# A nanobody against a DUF1249 domain-containing protein

The target was a DUF1249 domain-containing protein from Gammaproteobacteria: MSHTIQRRHIHDLRRLHEVNYQLVMQLIPDMLNMGDAAVSRVREGDDLHLQIIERSPYTTALSLTHHFQAGSIRLPVPDLWLRVYHDVCVAEAIAQLDGNSPAHARAYDWHEGLDTDIKRKLNIFTEKWLRHCLQQGHSFHS

The starting nanobody was: DVQLVESGGGLVQPGGSLRLSCAASESLLVIYYMAWYRQGPGEQRELVAVIMRGDSTVYADSVKGRFTISRDNAKNMVYLLMSNLRPEDTAVYYCNRLGFDPWGQGTQVTVSS

Co-folded model of the target and the binder:
Amino acid sequence: MSHTIQRRHIHDLRRLHEVNYQLVMQLIPDMLNMGDAAVSRVREGDDLHLQIIERSPYTTALSLTHHFQAGSIRLPVPDLWLRVYHDVCVAEAIAQLDGNSPAHARAYDWHEGLDTDIKRKLNIFTEKWLRHCLQQGHSFHS
Amino acid sequence: DVQLVESGGGLVQPGGSLRLSCAASESLLVIYYMAWYRQGPGEQRELVAVIMRGDSTVYADSVKGRFTISRDNAKNMVYLLMSNLRPEDTAVYYCNRLGFDPWGQGTQVTVSS
């Protein structure tokens, strides 16, 4: 009886970061024990590329990039940068970049310049995108 | 959620020009990649043009040199300027975030003599 709980619209930033942690750890279950680069391929969809950018004792920074192709158009987008805080079980989207941007290493600086509402909307997009990747069958198992 | 409303379609003669508009319900700084798609009768949607952060653009081969995608972040608008239109450009045109839901209703472009 308890279990017709509908998925709530996620509109506060802390809860959104908790949901994104759950999604990214479902997508990348061996994050702490895998190599720094991997590719997930699915039968009916674009490849998903993972790059671990930084490993710290409690934090992992990573990028996830589709190699999108539609007809004659080929783009490495979206290129999402995430910071995963393992000690508190949250994940924060810190950038949405194109793969050709010289500012990859500066995604943290860009993120710090955004107001809270824009940060929230970036992380709402990220939640929808992570669910889409999982629904397509993407996973990074070691 | 982002809402996208397309407008500016209509009936135009071959060789003519038309400018499509797409109004976005939220800041385009969050919507880094915007695209135009089109769907002809009985066809699947096809990607026509993409505009990215920094206003770099990519086009399908069938429209290169004839179509121009642009945007105005202050007004939350994306545009498609279509020139030298051909009957095969007849389609419903959609503005979208690289295939992600939701889709707008689109705007009909008909190129006919």
């Amino acid at each position: 009886m308890s279990h017709t709980i509908q998925r709530r619209h996620i509109h506060d930033l802390r809860r959104l970061h908790e949901v994104n942690y759950q999604l990214v750890m479902q997508l990348i279950p061996d994050m702490l024990n895998m190599g720094d680069a991997a590719v997930s391929r699915v039968r009916e969809g674009d490849d998903l590329h993972l790059q671990i950018i930084e490993r710290s004792p409690y934090t992992t920074a990573l990028s996830l990039t589709h190699h999108f192709q539609a007809g004659s158009i080929r783009l490495p987008v979206p290129d999402l940068w995430l910071r995963v805080y393992h000690d508190v079980c949250v994940a924060e989207a810190i950038a949405q970049l194109d793969g050709n941007s010289p500012a990859h290493a500066r995604a943290y600086d860009w993120h710090e310049g955004l107001d809270t509402d824009i940060k929230r909307k970036l992380n709402i997009f990220t939640e929808k995108w992570l669910r889409h990747c999982l629904q397509q069958g993407h996973s990074f198992h070691s | 959620d982002v809402q996208l409303v397309e407008s500016g379609g209509g009936l135009v003669q071959p060789g003519g020009s038309l400018r499509l508009s797409c109004a976005a319900s939220e800041s385009l700084l969050v919507i880094y990649y915007m695209a135009w798609y089109r769907q002809g009768p009985g066809e699947q949607r096809e990607l026509v043009a993409v505009i990215m952060r920094g206003d770099s653009t990519v086009y399908a081969d069938s429209v290169k040199g004839r179509f121009t995608i642009s945007r105005d972040n202050a007004k939350n608008m994306v545009y498609l300027l279509m020139s030298n239109l051909r009957p095969e450009d007849t389609a419903v045109y959609y503005c979208n975030r690289l295939g992600f839901d939701p889709w707008g209703q689109g705007t009909q472009v008909t190129v006919s003599s």

The site spanned a helical face and neighboring strands. On the helices, binder Glu26 and Val30 met target Lys121, and binder Phe100 rested against target Phe125 and Trp129. On the strands, binder Leu47, Val50, Val58 and Leu98 covered a hydrophobic patch that included target Phe68, Ile73 and Leu75.

All structures and binding outcomes here were computed predictions, not measurements. Residues are numbered sequentially along each chain, without an antibody numbering scheme. Each variant was built on the best design so far, the reference, and compared with it.

## CDR1 and the helical face

In this binder, L28D+V30D was predicted to boost binding. Binder Leu28 had made no steady contact, while Val30 had packed against target Ile118 and Lys121. Both aspartates only grazed Lys121, and binder Tyr33 gained contact with target Phe125. Negative charge near the lysine may have helped, although neither swap was tested alone. This variant became the reference.

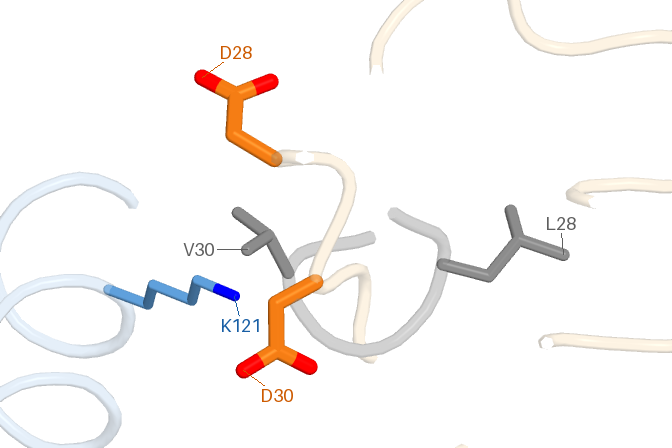
L28D+V30D beside target Lys121, with the old binder laid onto the new pose; old side chains are gray, new ones orange and target residues blue. Throughout, dashed lines are the polar contacts of just the one model drawn; the text follows the consensus of the predictions, so the two can differ.

With Y32K+Y33F swapped in, the nanobody ended up a far weaker predicted binder. Its Tyr32 had packed against target Phe125, and its Tyr33 had touched Val77, Pro78 and Phe125 while hydrogen bonding to Gln96 and Asp98. The variant could not be placed reliably. Losing a ring at 32 or a hydroxyl at 33 could have been responsible.

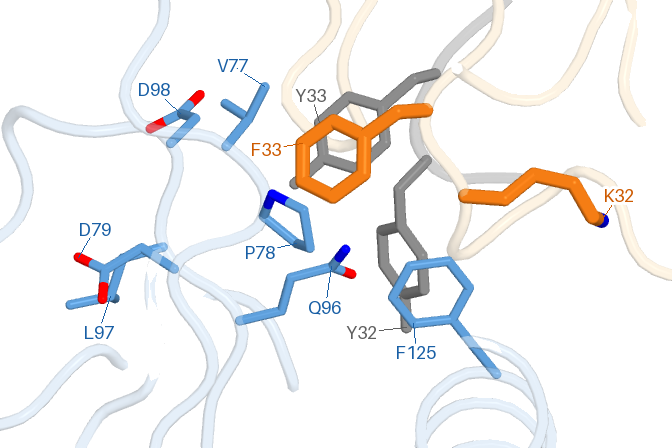
Y32K+Y33F with target Val77, Pro78, Gln96, Asp98 and Phe125.

## The strands and the helical rim

As for Y59L+L98W, predicted binding was essentially unaffected. Binder position 59 only brushed target Ile73 either way. Binder Leu98 had touched target Phe68, whereas tryptophan also reached Leu75, Val77 and Pro78 and hydrogen bonded to the Val77 backbone. The added contacts brought no evident benefit, and the reference stayed.

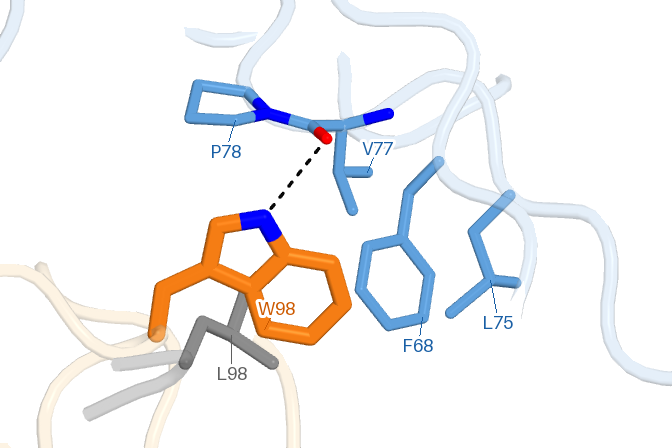
L98W with target Phe68, Leu75, Val77 and Pro78.

D28N+D30R was not predicted to alter binding. In place of the aspartates' light contact with target Lys121, binder Asn28 packed against Ile118 and Arg30 grazed Leu114. Binder Glu26 picked up packing on Lys121, so this rim apparently had alternatives to the acidic pair.

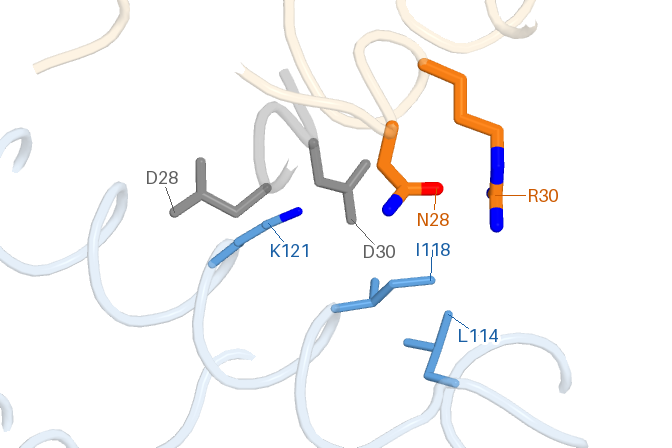
D28N+D30R with target Leu114, Ile118 and Lys121, the old binder laid onto the new pose.

Swapping in Y59S+F100L left the modelled binding much like that of the reference. Binder Ser59, like the tyrosine, scarcely reached target Ile73. Binder Phe100 had packed against target Phe125, Trp129 and His132, and leucine kept only His132. A smaller hydrophobic side chain seemed sufficient.

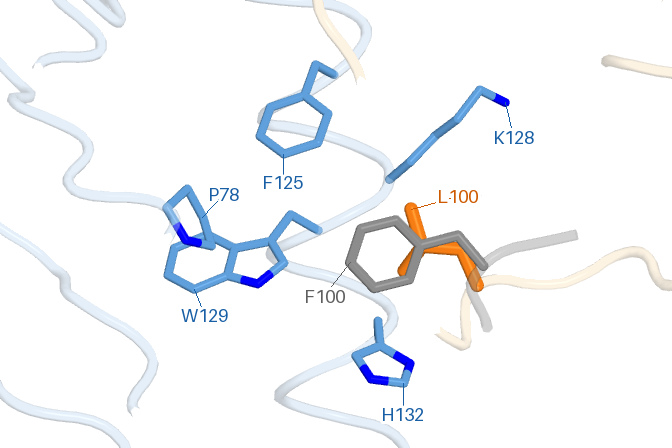
F100L with target Phe125, Trp129 and His132.

## Around target Phe125

With D30S+Y32I, predicted binding suffered. No dependable pose emerged. Binder Asp30 had been marginal and had already been replaced without cost, so suspicion fell on Tyr32, whose flat ring may have suited target Phe125 better than branched isoleucine did.

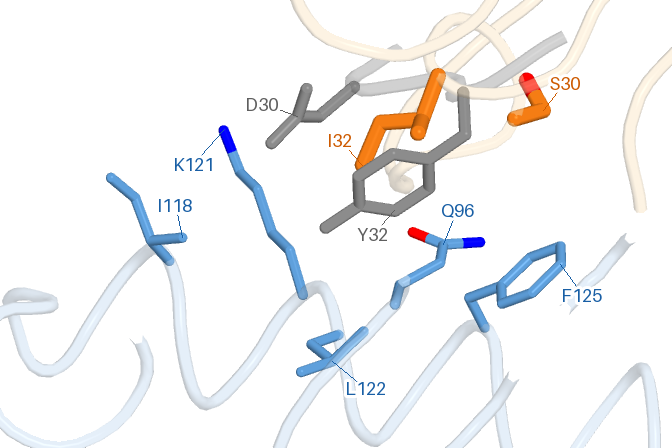
D30S+Y32I with target Ile118, Lys121, Leu122 and Phe125.

Y32S+V58L was predicted to reduce binding. Binder Tyr32 had lain against target Phe125, and Val58 against Ile73 and Leu75, but the variant's placement was uncertain. Serine offered little surface to replace the ring, though the leucine could also have contributed.

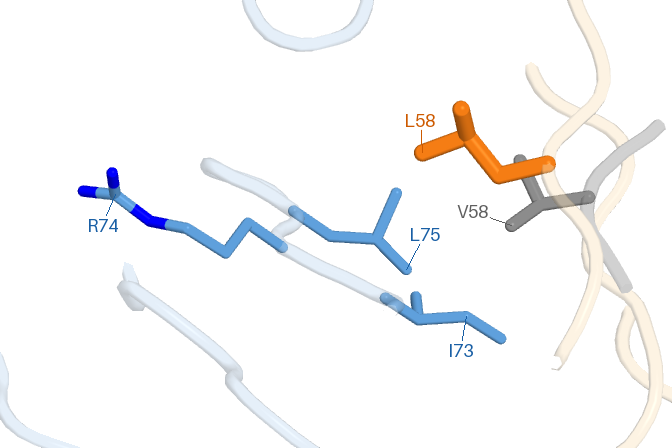
V58L with target Ile73, Arg74 and Leu75.

Swapping in F100G gave a far weaker predicted binder, with no trustworthy pose. Glycine left no side chain to cover target Phe125, Trp129 and His132, and may also have loosened CDR3.

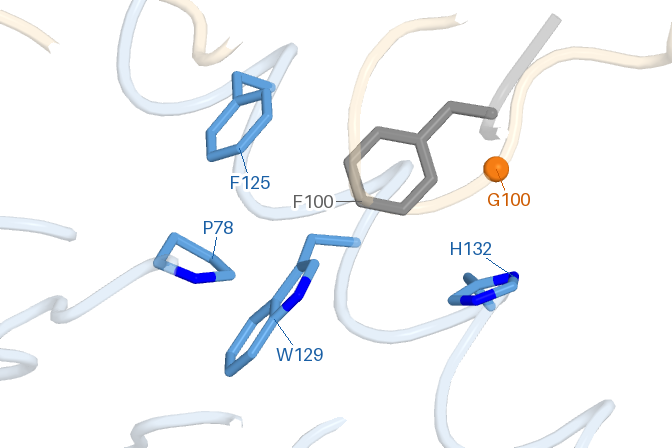
F100G with target Pro78, Phe125, Trp129 and His132.

For Y32R+F100N, expected binding fell sharply. Both binder rings had packed against target Phe125, and the model could not settle on a pose without them. Charged and polar replacements probably suited that aromatic surface poorly, but their effects could not be separated.

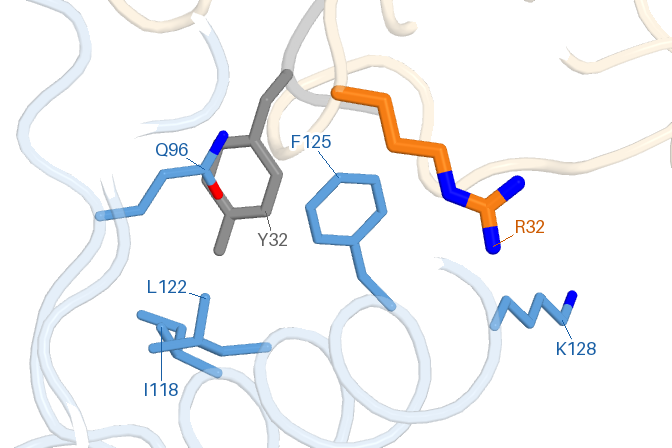
Y32R with target Gln96, Leu122, Phe125 and Lys128.

## The edges of the site and CDR3

In this binder, D30I made no appreciable difference to predicted binding. The pose shifted, and binder position 30 traded a glancing contact with target Lys121 for one with Trp110. Binder Ser27 hydrogen bonded to Lys121 instead, again suggesting an adaptable rim.

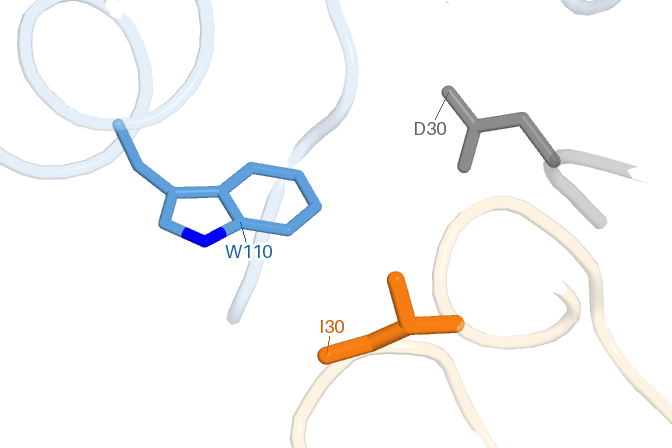
D30I beside target Trp110, with the old binder laid onto the new pose.

With F100D swapped in, the nanobody ended up a weaker predicted binder and lacked a reliable pose. A carboxylate is costly to strip of water, and was probably a poor substitute for the ring against target Phe125 and Trp129.

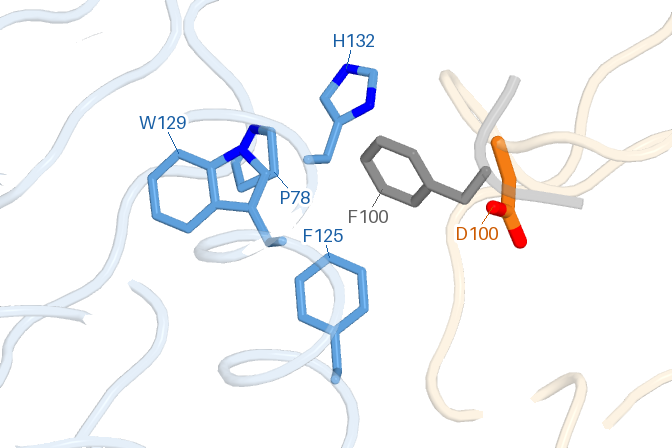
F100D with target Phe125, Trp129 and His132, the variant laid onto the earlier design's pose.

On the matter of V58M+R97W, computed binding held steady. Binder Met58 packed against target Ile73 and Leu75 as valine had. Binder Trp97 packed against target Lys128, where arginine had brought two positive charges together. Relieving that apparent repulsion yielded no net gain in this pairing.

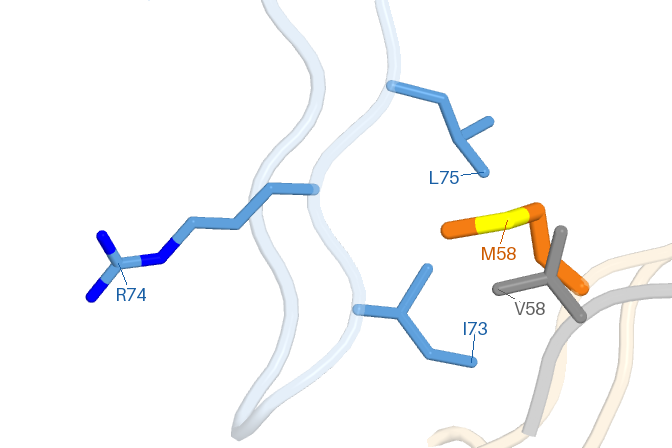
V58M with target Ile73, Arg74 and Leu75.

F100T was predicted to reduce binding. Binder Thr100 made no steady contact, giving up target Phe125, Trp129 and His132. A new hydrogen bond from binder Tyr33 to the target Asp79 backbone did not compensate. Threonine was presumably too short and polar to serve as leucine had.

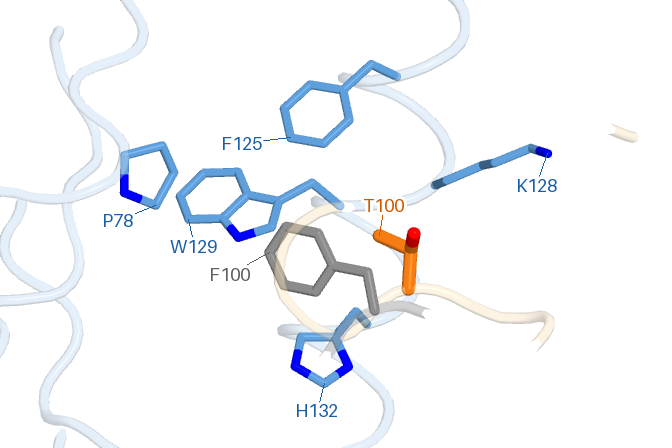
F100T with target Phe125, Trp129 and His132.

## Around target Pro78 and Gln96

Swapping in Y33N+F100L produced a binder predicted to match the reference. Binder Asn33 lost the tyrosine's packing but kept a hydrogen bond to target Asp98, and Leu100 touched Phe125. New contacts from binder Met52 to target Val77, and from binder Arg53 to the target Gln96 backbone, may have offset the losses.

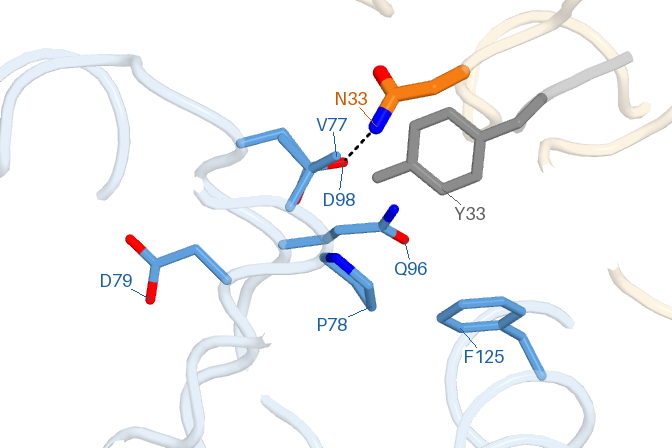
Y33N with target Val77, Pro78, Gln96 and Asp98.

With Y33H, predicted binding declined. Binder His33 packed against target Pro78 and Gln96 and hydrogen bonded to the Pro78 and Leu97 backbones, but lost the tyrosine's bond to Asp98. The pose shifted, separating binder Leu47 from target Ile73 and binder Val50 from target Leu75. Since asparagine had been tolerated, these losses seemed a likelier cause than reduced size.

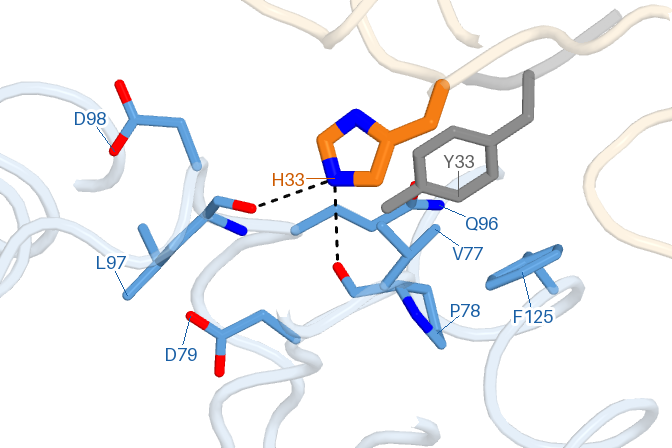
Y33H with target Pro78, Gln96, Leu97 and Asp98.

In this binder, G99W was predicted to boost binding greatly. Binder Gly99 had made no steady contact. Tryptophan packed against target His66, Phe68, Val77 and Pro78 on the strands, and Phe125, Trp129 and His132 on the helical face. Its broad ring apparently filled a vacant, largely aromatic pocket between the two surfaces. The swap was carried into a new reference.

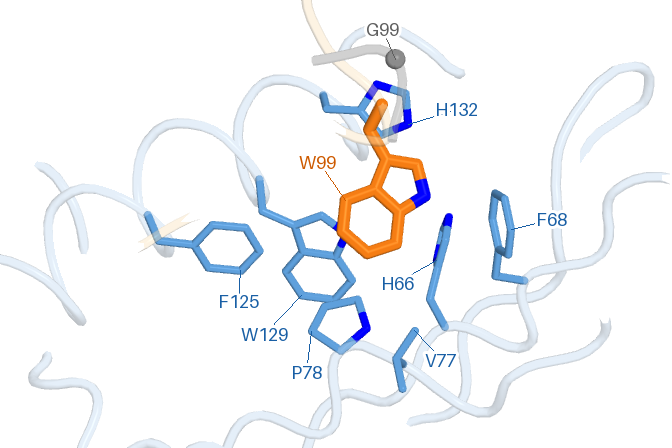
G99W with target His66, Phe68, Val77, Pro78, Phe125, Trp129 and His132.

With I31M+R53P swapped in, the nanobody ended up a stronger predicted binder. Its Ile31 had packed against target Lys121 and Ile124; Met31 touched Lys121 and Leu122 and formed a backbone hydrogen bond to Gln96. Binder Pro53 kept the arginine's packing on target Gln96 but lost its hydrogen bond. Methionine's flexibility or proline's stiffening of CDR2 might have helped, and both swaps joined the reference.

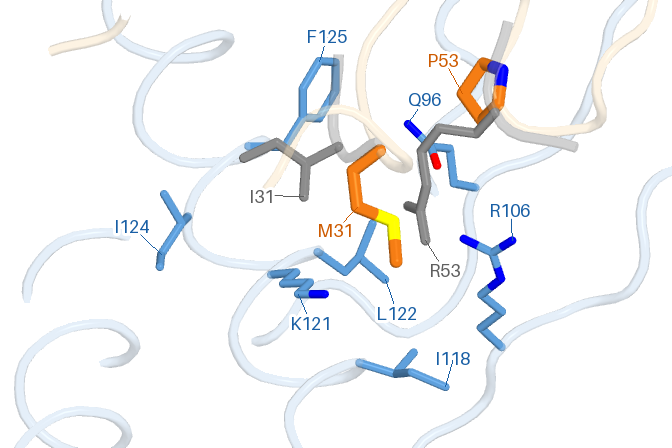
I31M+R53P with target Gln96, Lys121, Leu122 and Ile124.

As for Y59F, predicted binding was unaffected. Either binder ring only skimmed target Ile73, so the hydroxyl appeared dispensable, and the reference was retained.

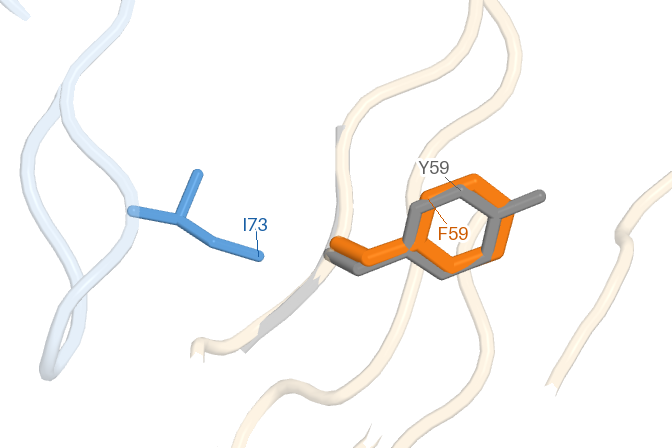
Y59F beside target Ile73.

## The interface as a whole

The best design carried L28D+V30D+I31M+R53P+G99W and was predicted to bind far better than the starting nanobody: DVQLVESGGGLVQPGGSLRLSCAASESDLDMYYMAWYRQGPGEQRELVAVIMPGDSTVYADSVKGRFTISRDNAKNMVYLLMSNLRPEDTAVYYCNRLWFDPWGQGTQVTVSS

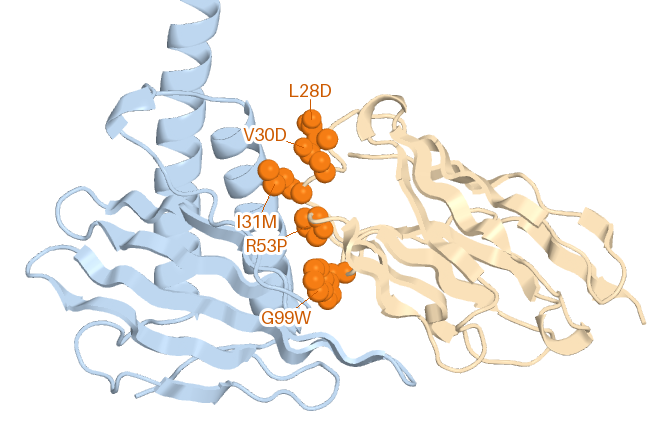
The final complex, with the target pale blue, the binder pale orange and side chains that differ from the start as orange spheres.

The predictions favored, above all, tryptophan at binder position 99, bridging the target's strands and helices. Beside it, position 100 needed a sizeable hydrophobic side chain near target Phe125 and Trp129, either phenylalanine or leucine. Tyrosine was the safest choice at 32, where every replacement fared worse, though always alongside another swap. Position 33 worked with tyrosine, or with asparagine in one pairing.

Binder Leu47, Val50, Val58 and Leu98 supplied nonpolar cover for the target's strands, and Met31 with Pro53 was favored near target Gln96. Binder Asp28 and Asp30 formed salt bridges with target Lys121 in the final model, although both had seemed replaceable earlier, as had Tyr59. The predictions argued against small or polar residues at 100, histidine at 33 and removing the ring at 32. Added bulk paid off at the previously empty position 99, but not in the variants that enlarged 58, 97 or 98.